Substitutions in a nanobody designed against a bacterial Spo0A C-terminal domain-containing protein

Target sequence: METWHDGEKLLSDIYDLLYRLGLTANYTGFFRISYAIFLSVENPQRLALVTKWLYPEVAKHYGTTWQAVERNIRAAVTLIWNHRSPLLPELFGVPLPPKPRNAQFLAVVAGYFSLSPVA

Starting nanobody sequence: QVQLVESGGGLVQAGGSLRLSCAASGSTGRINLVGWYRQAPGKQRELVAVINKLGYTKYADSVEGRSTISSDNAKNTVYLQLSSLKPEDTAVYYCNAKVLVLSGDNPFAYYWGQGTQVTVSS

Here is the predicted structure of the unmutated complex.
């Protein structure tokens, strides 16, 4: 039985999940998508404003542009869908849906790390 | 569509234990998170414990150390074991499921059970 206590644990768990989904740390976008998920867990409202809030915040952290972040995340989602880890249907449902848009992917994965149910 | 039915409530003496069950039916393969809540008369509904599909858990401070949430995926059932019960634990206990629907701007829908009464006598 596991609980989240701080941000280092959360990031480590996000890295592990993405690795199990077929994304590896040598992919350029690995840390960018991981941080996007982390920020989305911290404040889910960022997912309503991906181009105006989430991606710029990730871009600032890594010294890049929000457009590059968007492309990195889109490529990462494509790699995950093509990999077809057995874990993927467990997270996204059976039958496996078509490849989601970036915001939908981030919302689903962030939702698994969010332990605060809706009021 | 997911339906939730709570059971296992009842009258128990202070210091006793109960195991509450939340049985899910319908599209259960898309359940992301199950939470137990409780509502005492005249009080707001409050979170007790949650468990996600990956097995991660969180507990409210008021029950930490006295409760365990667990799941049996074969039975589509989530349990809340309560021990060292106090009169203050008297409430209707509800389960809630956060379910993946992947439609529109909100990929989750939320479903509530009807509740099970727990009464702790002094």
């Amino acid at each position: 039985m596991e609980t989240w206590h701080d941000g280092e644990k959360l990031l480590s768990d996000i890295y592990d999940l993405l690795y199990r989904l077929g994304l590896t740390a040598n992919y350029t976008g690995f840390f960018r998508i991981s941080y996007a998920i982390f920020l989305s867990v911290e404040n889910p409202q960022r997912l309503a404003l991906v181009t105006k809030w989430l991606y710029p915040e990730v871009a600032k952290h890594y010294g890049t542009t929000w457009q590059a972040v968007e492309r990195n995340i889109r490529a990462a989602v494509t790699l995950i869908w093509n990999h077809r880890s057995p874990l993927l249907p467990e997270l996204f449902g059976v039958p496996l849906p078509p490849k989601p848009r970036n915001a939908q992917f981030l919302a689903v994965v962030a939702g698994y790390f969010s332990l605060s149910p809706v009021a | 569509q997911v339906q939730l039915v709570e059971s296992g409530g009842g009258l128990v003496q202070a210091g006793g234990s109960l195991r509450l069950s939340c049985a899910a039916s319908g599209s259960t393969g898309r359940i992301n998170l199950v939470g137990w809540y409780r509502q005492a008369p005249g009080k707001q509904r409050e979170l007790v414990a949650v468990i996600n599909k990956l097995g991660y858990t969180k507990y409210a401070d008021s029950v930490e150390g006295r409760s365990t949430i667990s799941s049996d995926n074969a039975k589509n059932t989530v349990y809340l074991q309560l021990s060292s019960l106090k009169p203050e634990d008297t409430a209707v206990y509800y389960c809630n499921a956060k379910v993946l629907v992947l439609s529109g701007d909100n990929p989750f829908a939320y479903y509530w059970g009807q509740g099970t009464q727990v009464t702790v006598s002094s």

The starting nanobody sits on a largely nonpolar site formed by helices and loops between target Glu90 and Val118, with target Trp4 at one edge. Numbering is sequential along each chain rather than by an antibody scheme. Substituted residues always belong to the binder, and the residues they touch to the target. All structures and outcomes are computed, with no laboratory measurement.

(1) R30Y+Y56F+Y59R+Y110S. Arg30 (CDR1) touches Gly93, Tyr56 (CDR2) touches Trp4 and Leu115, and Tyr110 (CDR3) touches Val118; Tyr59 has no lasting partner. This variant is predicted to bind more weakly than the starting design. It has no reliable pose, so contacts cannot show which substitution is responsible.

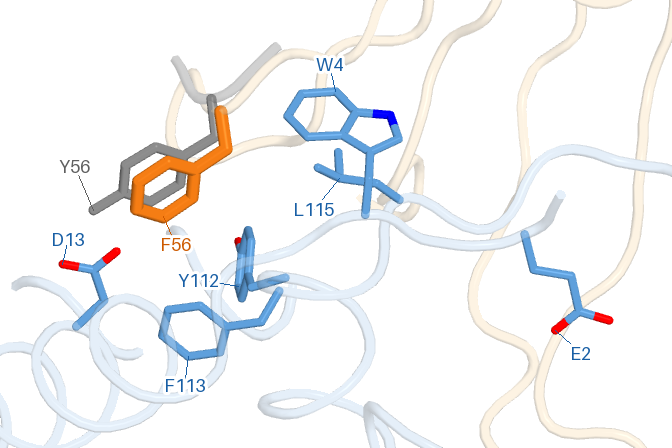
Y56F near target Trp4, Asp13 and Leu115, with the old side chain gray, the new one orange and target residues blue. Throughout, dashed lines are the polar contacts of just the one model drawn; only those that persist from model to model count as bonds in the text.

(2) R30M+N32T+Y56D+G104P. Besides Arg30 and Tyr56, this set replaces Asn32 (CDR1), which rests on Tyr112, and Gly104 (CDR3), which grazes Gln104. It underperforms the starting design in prediction, and its placement is uncertain. An aspartate at 56 may suit nonpolar Trp4 and Leu115 poorly, although its effect is not isolated.

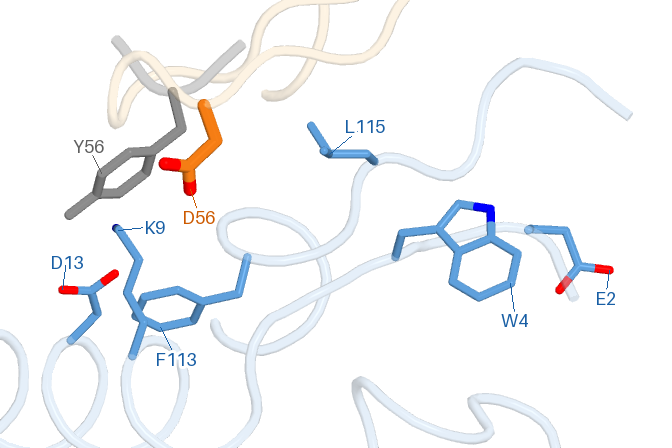
Y56D near target Trp4, Asp13 and Leu115.

(3) N32Q+Y56N+T57K+K98F. Asn32 and Tyr56 change again, along with Thr57 (CDR2), which brushes Leu115, and Lys98 (CDR3), which brushes Gly111 and Ser114. Predicted affinity sinks below that of the starting design. No dependable pose emerges. Loss of Tyr56, shared with both earlier variants, is one possible cause.

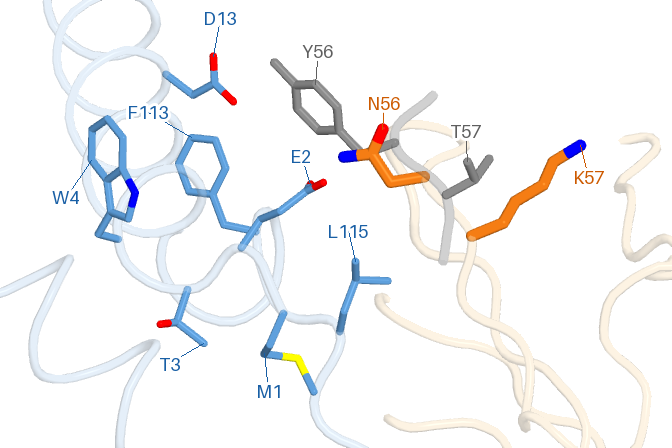
Y56N+T57K near target Trp4, Phe113 and Leu115.

(4) N106R. Asn106 in CDR3 makes no persistent contact. The modelled interaction is essentially undisturbed. Arg106 finds no partner either, which probably explains why the added length and charge matter little. The starting design is retained.

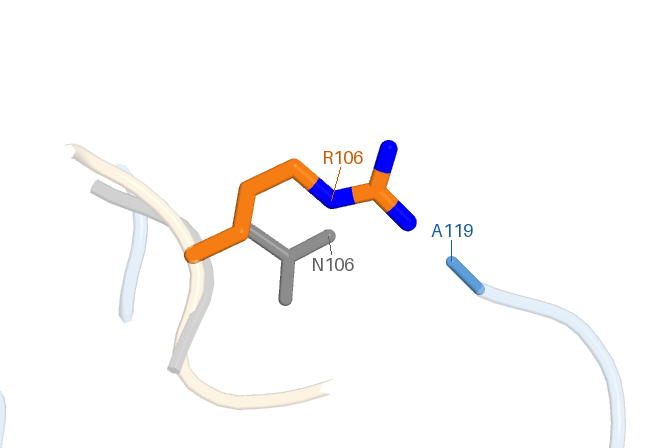
N106R with target Ala119.

(5) R30K+N52S+F108L+Y110M. Arg30 and Tyr110 touch Gly93 and Val118, respectively. Asn52 (CDR2) hydrogen-bonds to the Tyr112 backbone and touches Leu115, while Phe108 (CDR3) covers Val108 and Gly111. Against the starting design, the variant loses on predicted affinity. Its pose is unresolved; shortening a hydrogen-bonding side chain and removing two aromatic rings could each contribute.

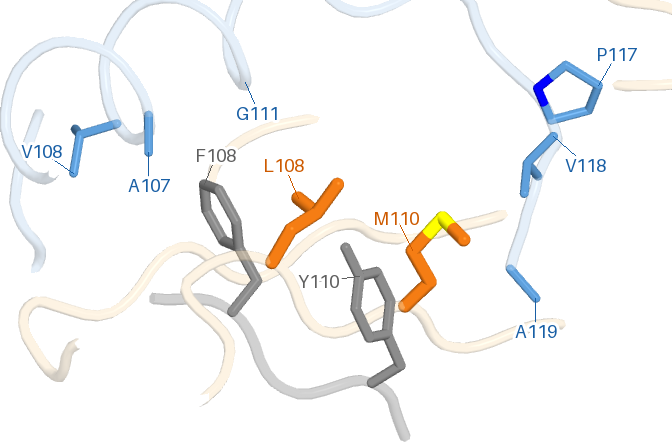
F108L+Y110M near target Val108, Gly111 and Val118.

(6) K98F+L100M. In CDR3, Lys98 lightly touches Gly111 and Ser114, and Leu100 lies against Phe92 and Val108. This binder is expected to bind more weakly than the starting design. It cannot be placed reliably. K98F also appears in variant 3, which casts suspicion on it without clearing L100M.

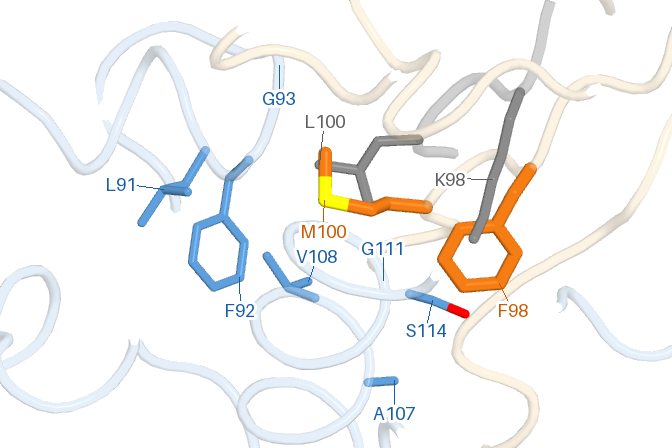
K98F+L100M near target Phe92, Val108 and Ser114.

(7) G29S+R30Y+L33F+P107I. In CDR1, Gly29 has no regular partner, Arg30 touches Gly93, and Leu33 touches Leu115 and Pro117; Pro107 (CDR3) rests on Ala107. The set far outperforms the starting design in prediction and becomes the best design so far. Ser29 hydrogen-bonds to the Val94 backbone. Tyr30 lies along Phe92, Gly93 and Val94 and hydrogen-bonds to the backbone of Val94 and Pro95. Phe33 keeps only Leu115, while Ile107 touches both Ala107 and Gln104. Binder Leu102 also reaches Gln104, and binder Phe108 leaves Gly111. A closer grip on the target loop, which offers both nonpolar surface and exposed backbone, plausibly drives the gain, but no substitution earns sole credit.

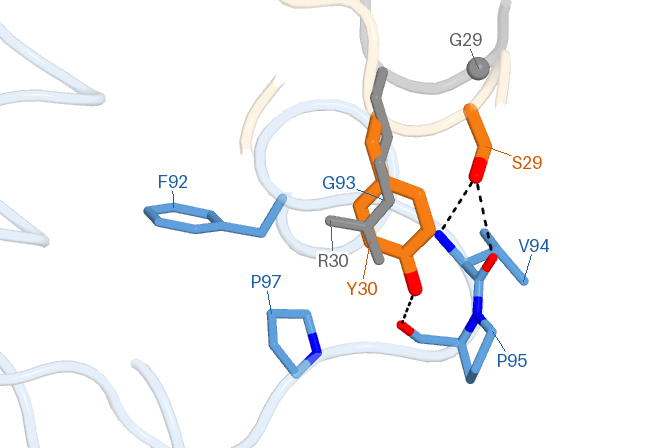
G29S+R30Y near target Phe92, Gly93, Val94 and Pro95.

(8) Y30F. Tyr30 covers Phe92 through Val94 and bonds to the backbone of Val94 and Pro95. Predicted affinity falls far below that of the best design so far. No trustworthy pose remains. Only a hydroxyl has been removed, suggesting that its hydrogen bonding anchors the ring to this loop.

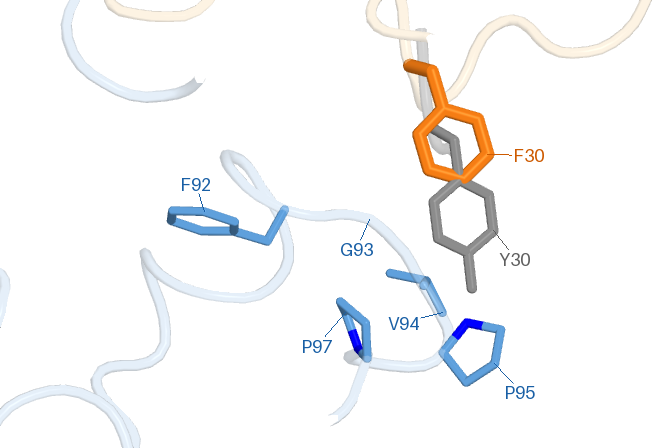
Y30F near target Phe92, Val94 and Pro95.

(9) Y30E+F33Y+V50N+Y56R. Tyr30 holds the Phe92–Pro95 stretch, Phe33 touches Leu115, and Tyr56 now touches Phe113; Val50 (CDR2) has no steady partner. The modelled interaction is severely undermined. The pose is undetermined, but losing Tyr30 may be enough to explain the result, given variant 8.

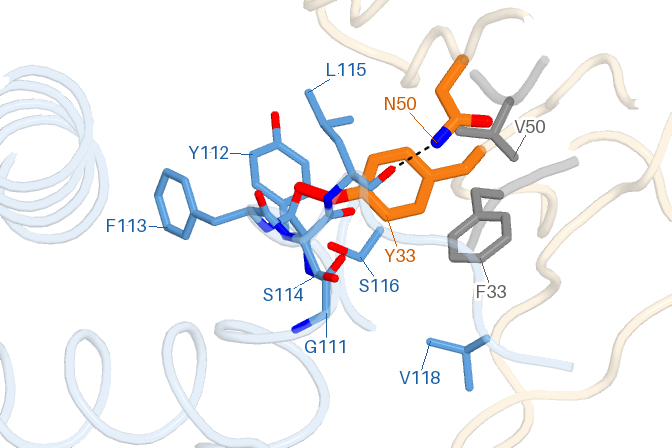
F33Y+V50N near target Tyr112, Phe113 and Leu115.

(10) S29Y+L54P+N96D+L100P. Ser29 bonds to the Val94 backbone, Leu54 (CDR2) touches Leu91 and Tyr112, Asn96 (CDR3) grazes Val118, and Leu100 touches Phe92. Against the best design so far, the variant roughly ties on predicted affinity and is not carried forward. Tyr29 only skims Pro89 and Glu90, and Asp96 has no lasting contact. Pro54 meets Tyr112 and Phe113, and Pro100 meets Leu91 and Phe92. Binder Tyr30 trades Phe92 for Pro89 and loses its backbone hydrogen bonds, while binder Asn52 gains bonds to the backbone of Phe113 and Ser114. These gains may offset the losses, so the Tyr30 bonds appear dispensable in this altered arrangement.

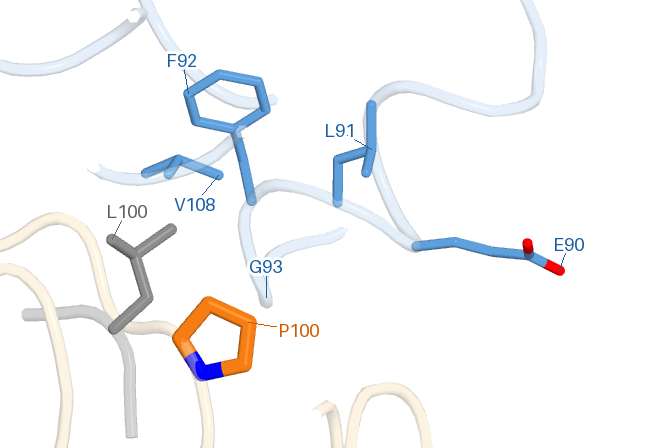
L100P near target Leu91, Phe92 and Val108.

(11) T28V+L100V. Thr28 (CDR1) has no consistent contact, and Leu100 touches Phe92. This binder is predicted to bind more strongly and replaces variant 7 as the best design so far. Val28 remains unengaged, whereas Val100 settles on Val108. Binder Ser29 adds packing against Gly93 and Val94, and binder Asn32 exchanges a hydrogen bond to Tyr112 for one to the Val108 backbone. The shorter side chain at 100 may let CDR1 seat more closely, though T28V could contribute indirectly.

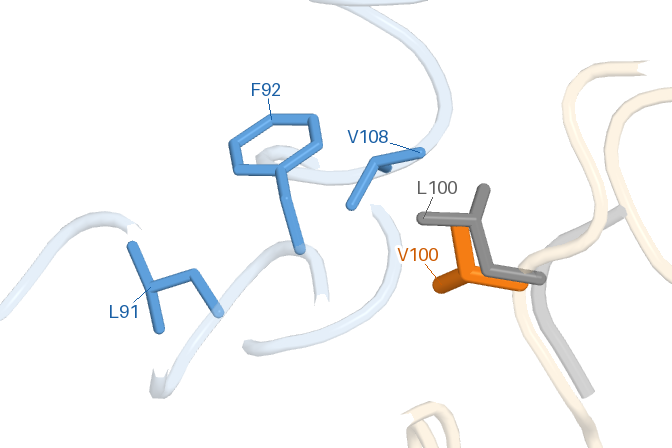
L100V near target Leu91, Phe92 and Val108.

(12) F33L+Y56F+V100Y+N106H. Phe33 touches Leu115 and Val100 touches Val108; Asn106 has no stable partner. Tyr56 lies against Trp4 and Phe113 and hydrogen-bonds to Asp13. The set greatly underperforms the best design so far in prediction and yields no credible pose. Phe56 lacks the hydroxyl to bond with Asp13, and Tyr100 may crowd Val108, but neither explanation is tested separately.

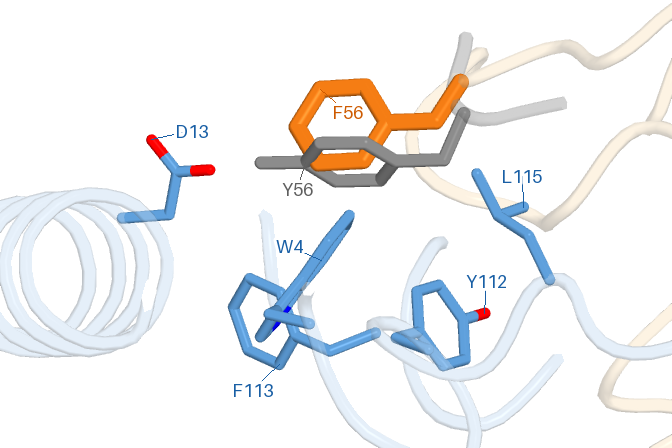
Y56F near target Trp4, Asp13 and Phe113.

(13) Y110D. Tyr110 rests on Val118. Expected affinity drops far below that of the best design so far. Asp110 keeps no steady contact. Binder Asn32 loses its bond to the Val108 backbone and binder Phe108 leaves Ala107, although binder Lys98 gains Pro117. A short, charged side chain probably cannot cover Val118 as the ring does, and the loss seems to loosen other parts of the interface.

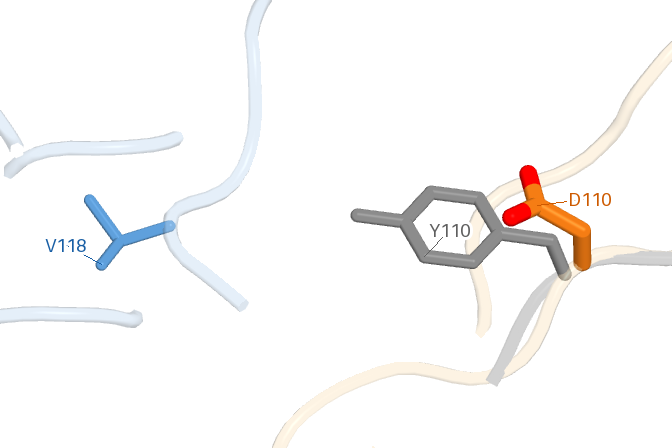
Y110D with target Val118.

(14) V100T. Val100 sits against Val108. With this substitution, the predicted interaction is greatly weakened. Thr100 touches Val108 and Ala107, but the pose shifts. Binder Ser29 loses its packing and hydrogen bond at Gly93 and Val94, while binder Val50 and Asn52 meet Trp4 and binder Lys53 meets Tyr112. Threonine is close to valine in shape, so the likely problem is a hydroxyl facing a nonpolar patch.

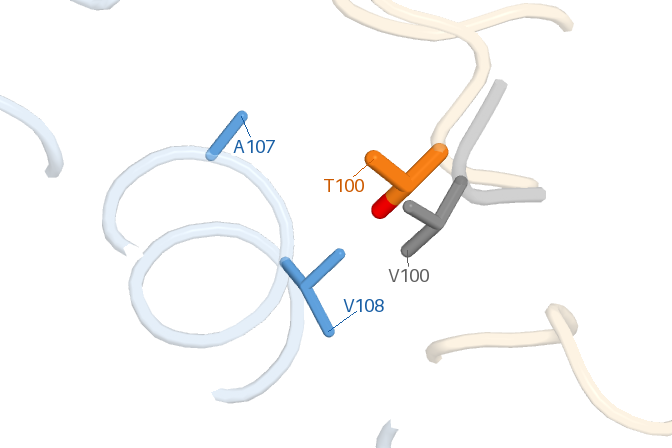
V100T near target Ala107 and Val108, with the old binder overlaid on the new pose.

(15) F33L. Phe33 touches Leu115, and the substitution restores the starting residue. Against the best design so far, the variant wins on predicted affinity and is kept. Leu33 retains Leu115. Binder Tyr56 gains contact with Leu115 as binder Val50 loses it, and binder Lys98 hydrogen-bonds to the Ser116 backbone. The smaller side chain may let this target loop fit more snugly. The result suggests that the gain in variant 7 and the loss in variant 12 come from their other substitutions.

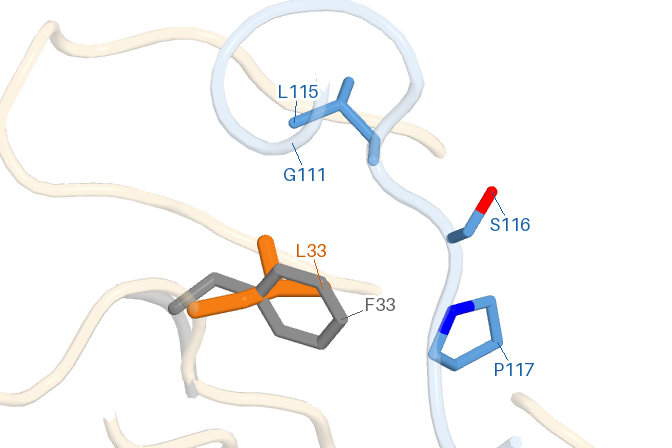
F33L near target Leu115, Ser116 and Pro117.

The best design overall is variant 15, which carries T28V+G29S+R30Y+L100V+P107I. It is predicted to bind far more strongly than the starting design, with a confidently modelled interface.

Final nanobody sequence: QVQLVESGGGLVQAGGSLRLSCAASGSVSYINLVGWYRQAPGKQRELVAVINKLGYTKYADSVEGRSTISSDNAKNTVYLQLSSLKPEDTAVYYCNAKVVVLSGDNIFAYYWGQGTQVTVSS

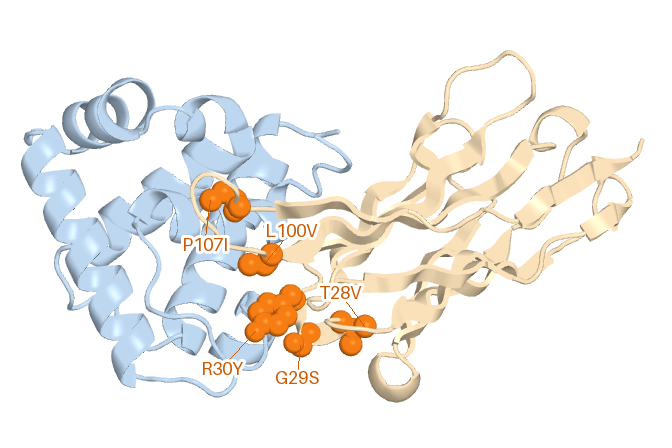
The final complex, with the target pale blue, the binder pale orange and side chains that differ from the start as orange spheres.

The predictions favor nonpolar packing combined with hydrogen bonds to the target's backbone. Single substitutions give the clearest guidance: binder position 30 favors tyrosine, hydroxyl included, on the target's Phe92–Pro95 stretch; 100 favors nonpolar valine over threonine against target Val108; 110 favors tyrosine over aspartate on target Val118; and 33 favors leucine over phenylalanine beside target Leu115. Binder position 106 tolerates arginine.

Support is less direct for binder Ser29 on target Val94, binder Ile107 on target Gln104 and Ala107, and binder Asn32, Asn52 and Lys98, which bond to the target backbone. Binder Tyr56, bridging target Asp13, Phe113 and Leu115, also seems worth keeping: every variant that replaces it fares worse, though always with other changes. The predictions argue against stripping the hydroxyl from binder Tyr30, placing polar or charged side chains against the target's Val108 and Val118, and adding bulk beside its Leu115.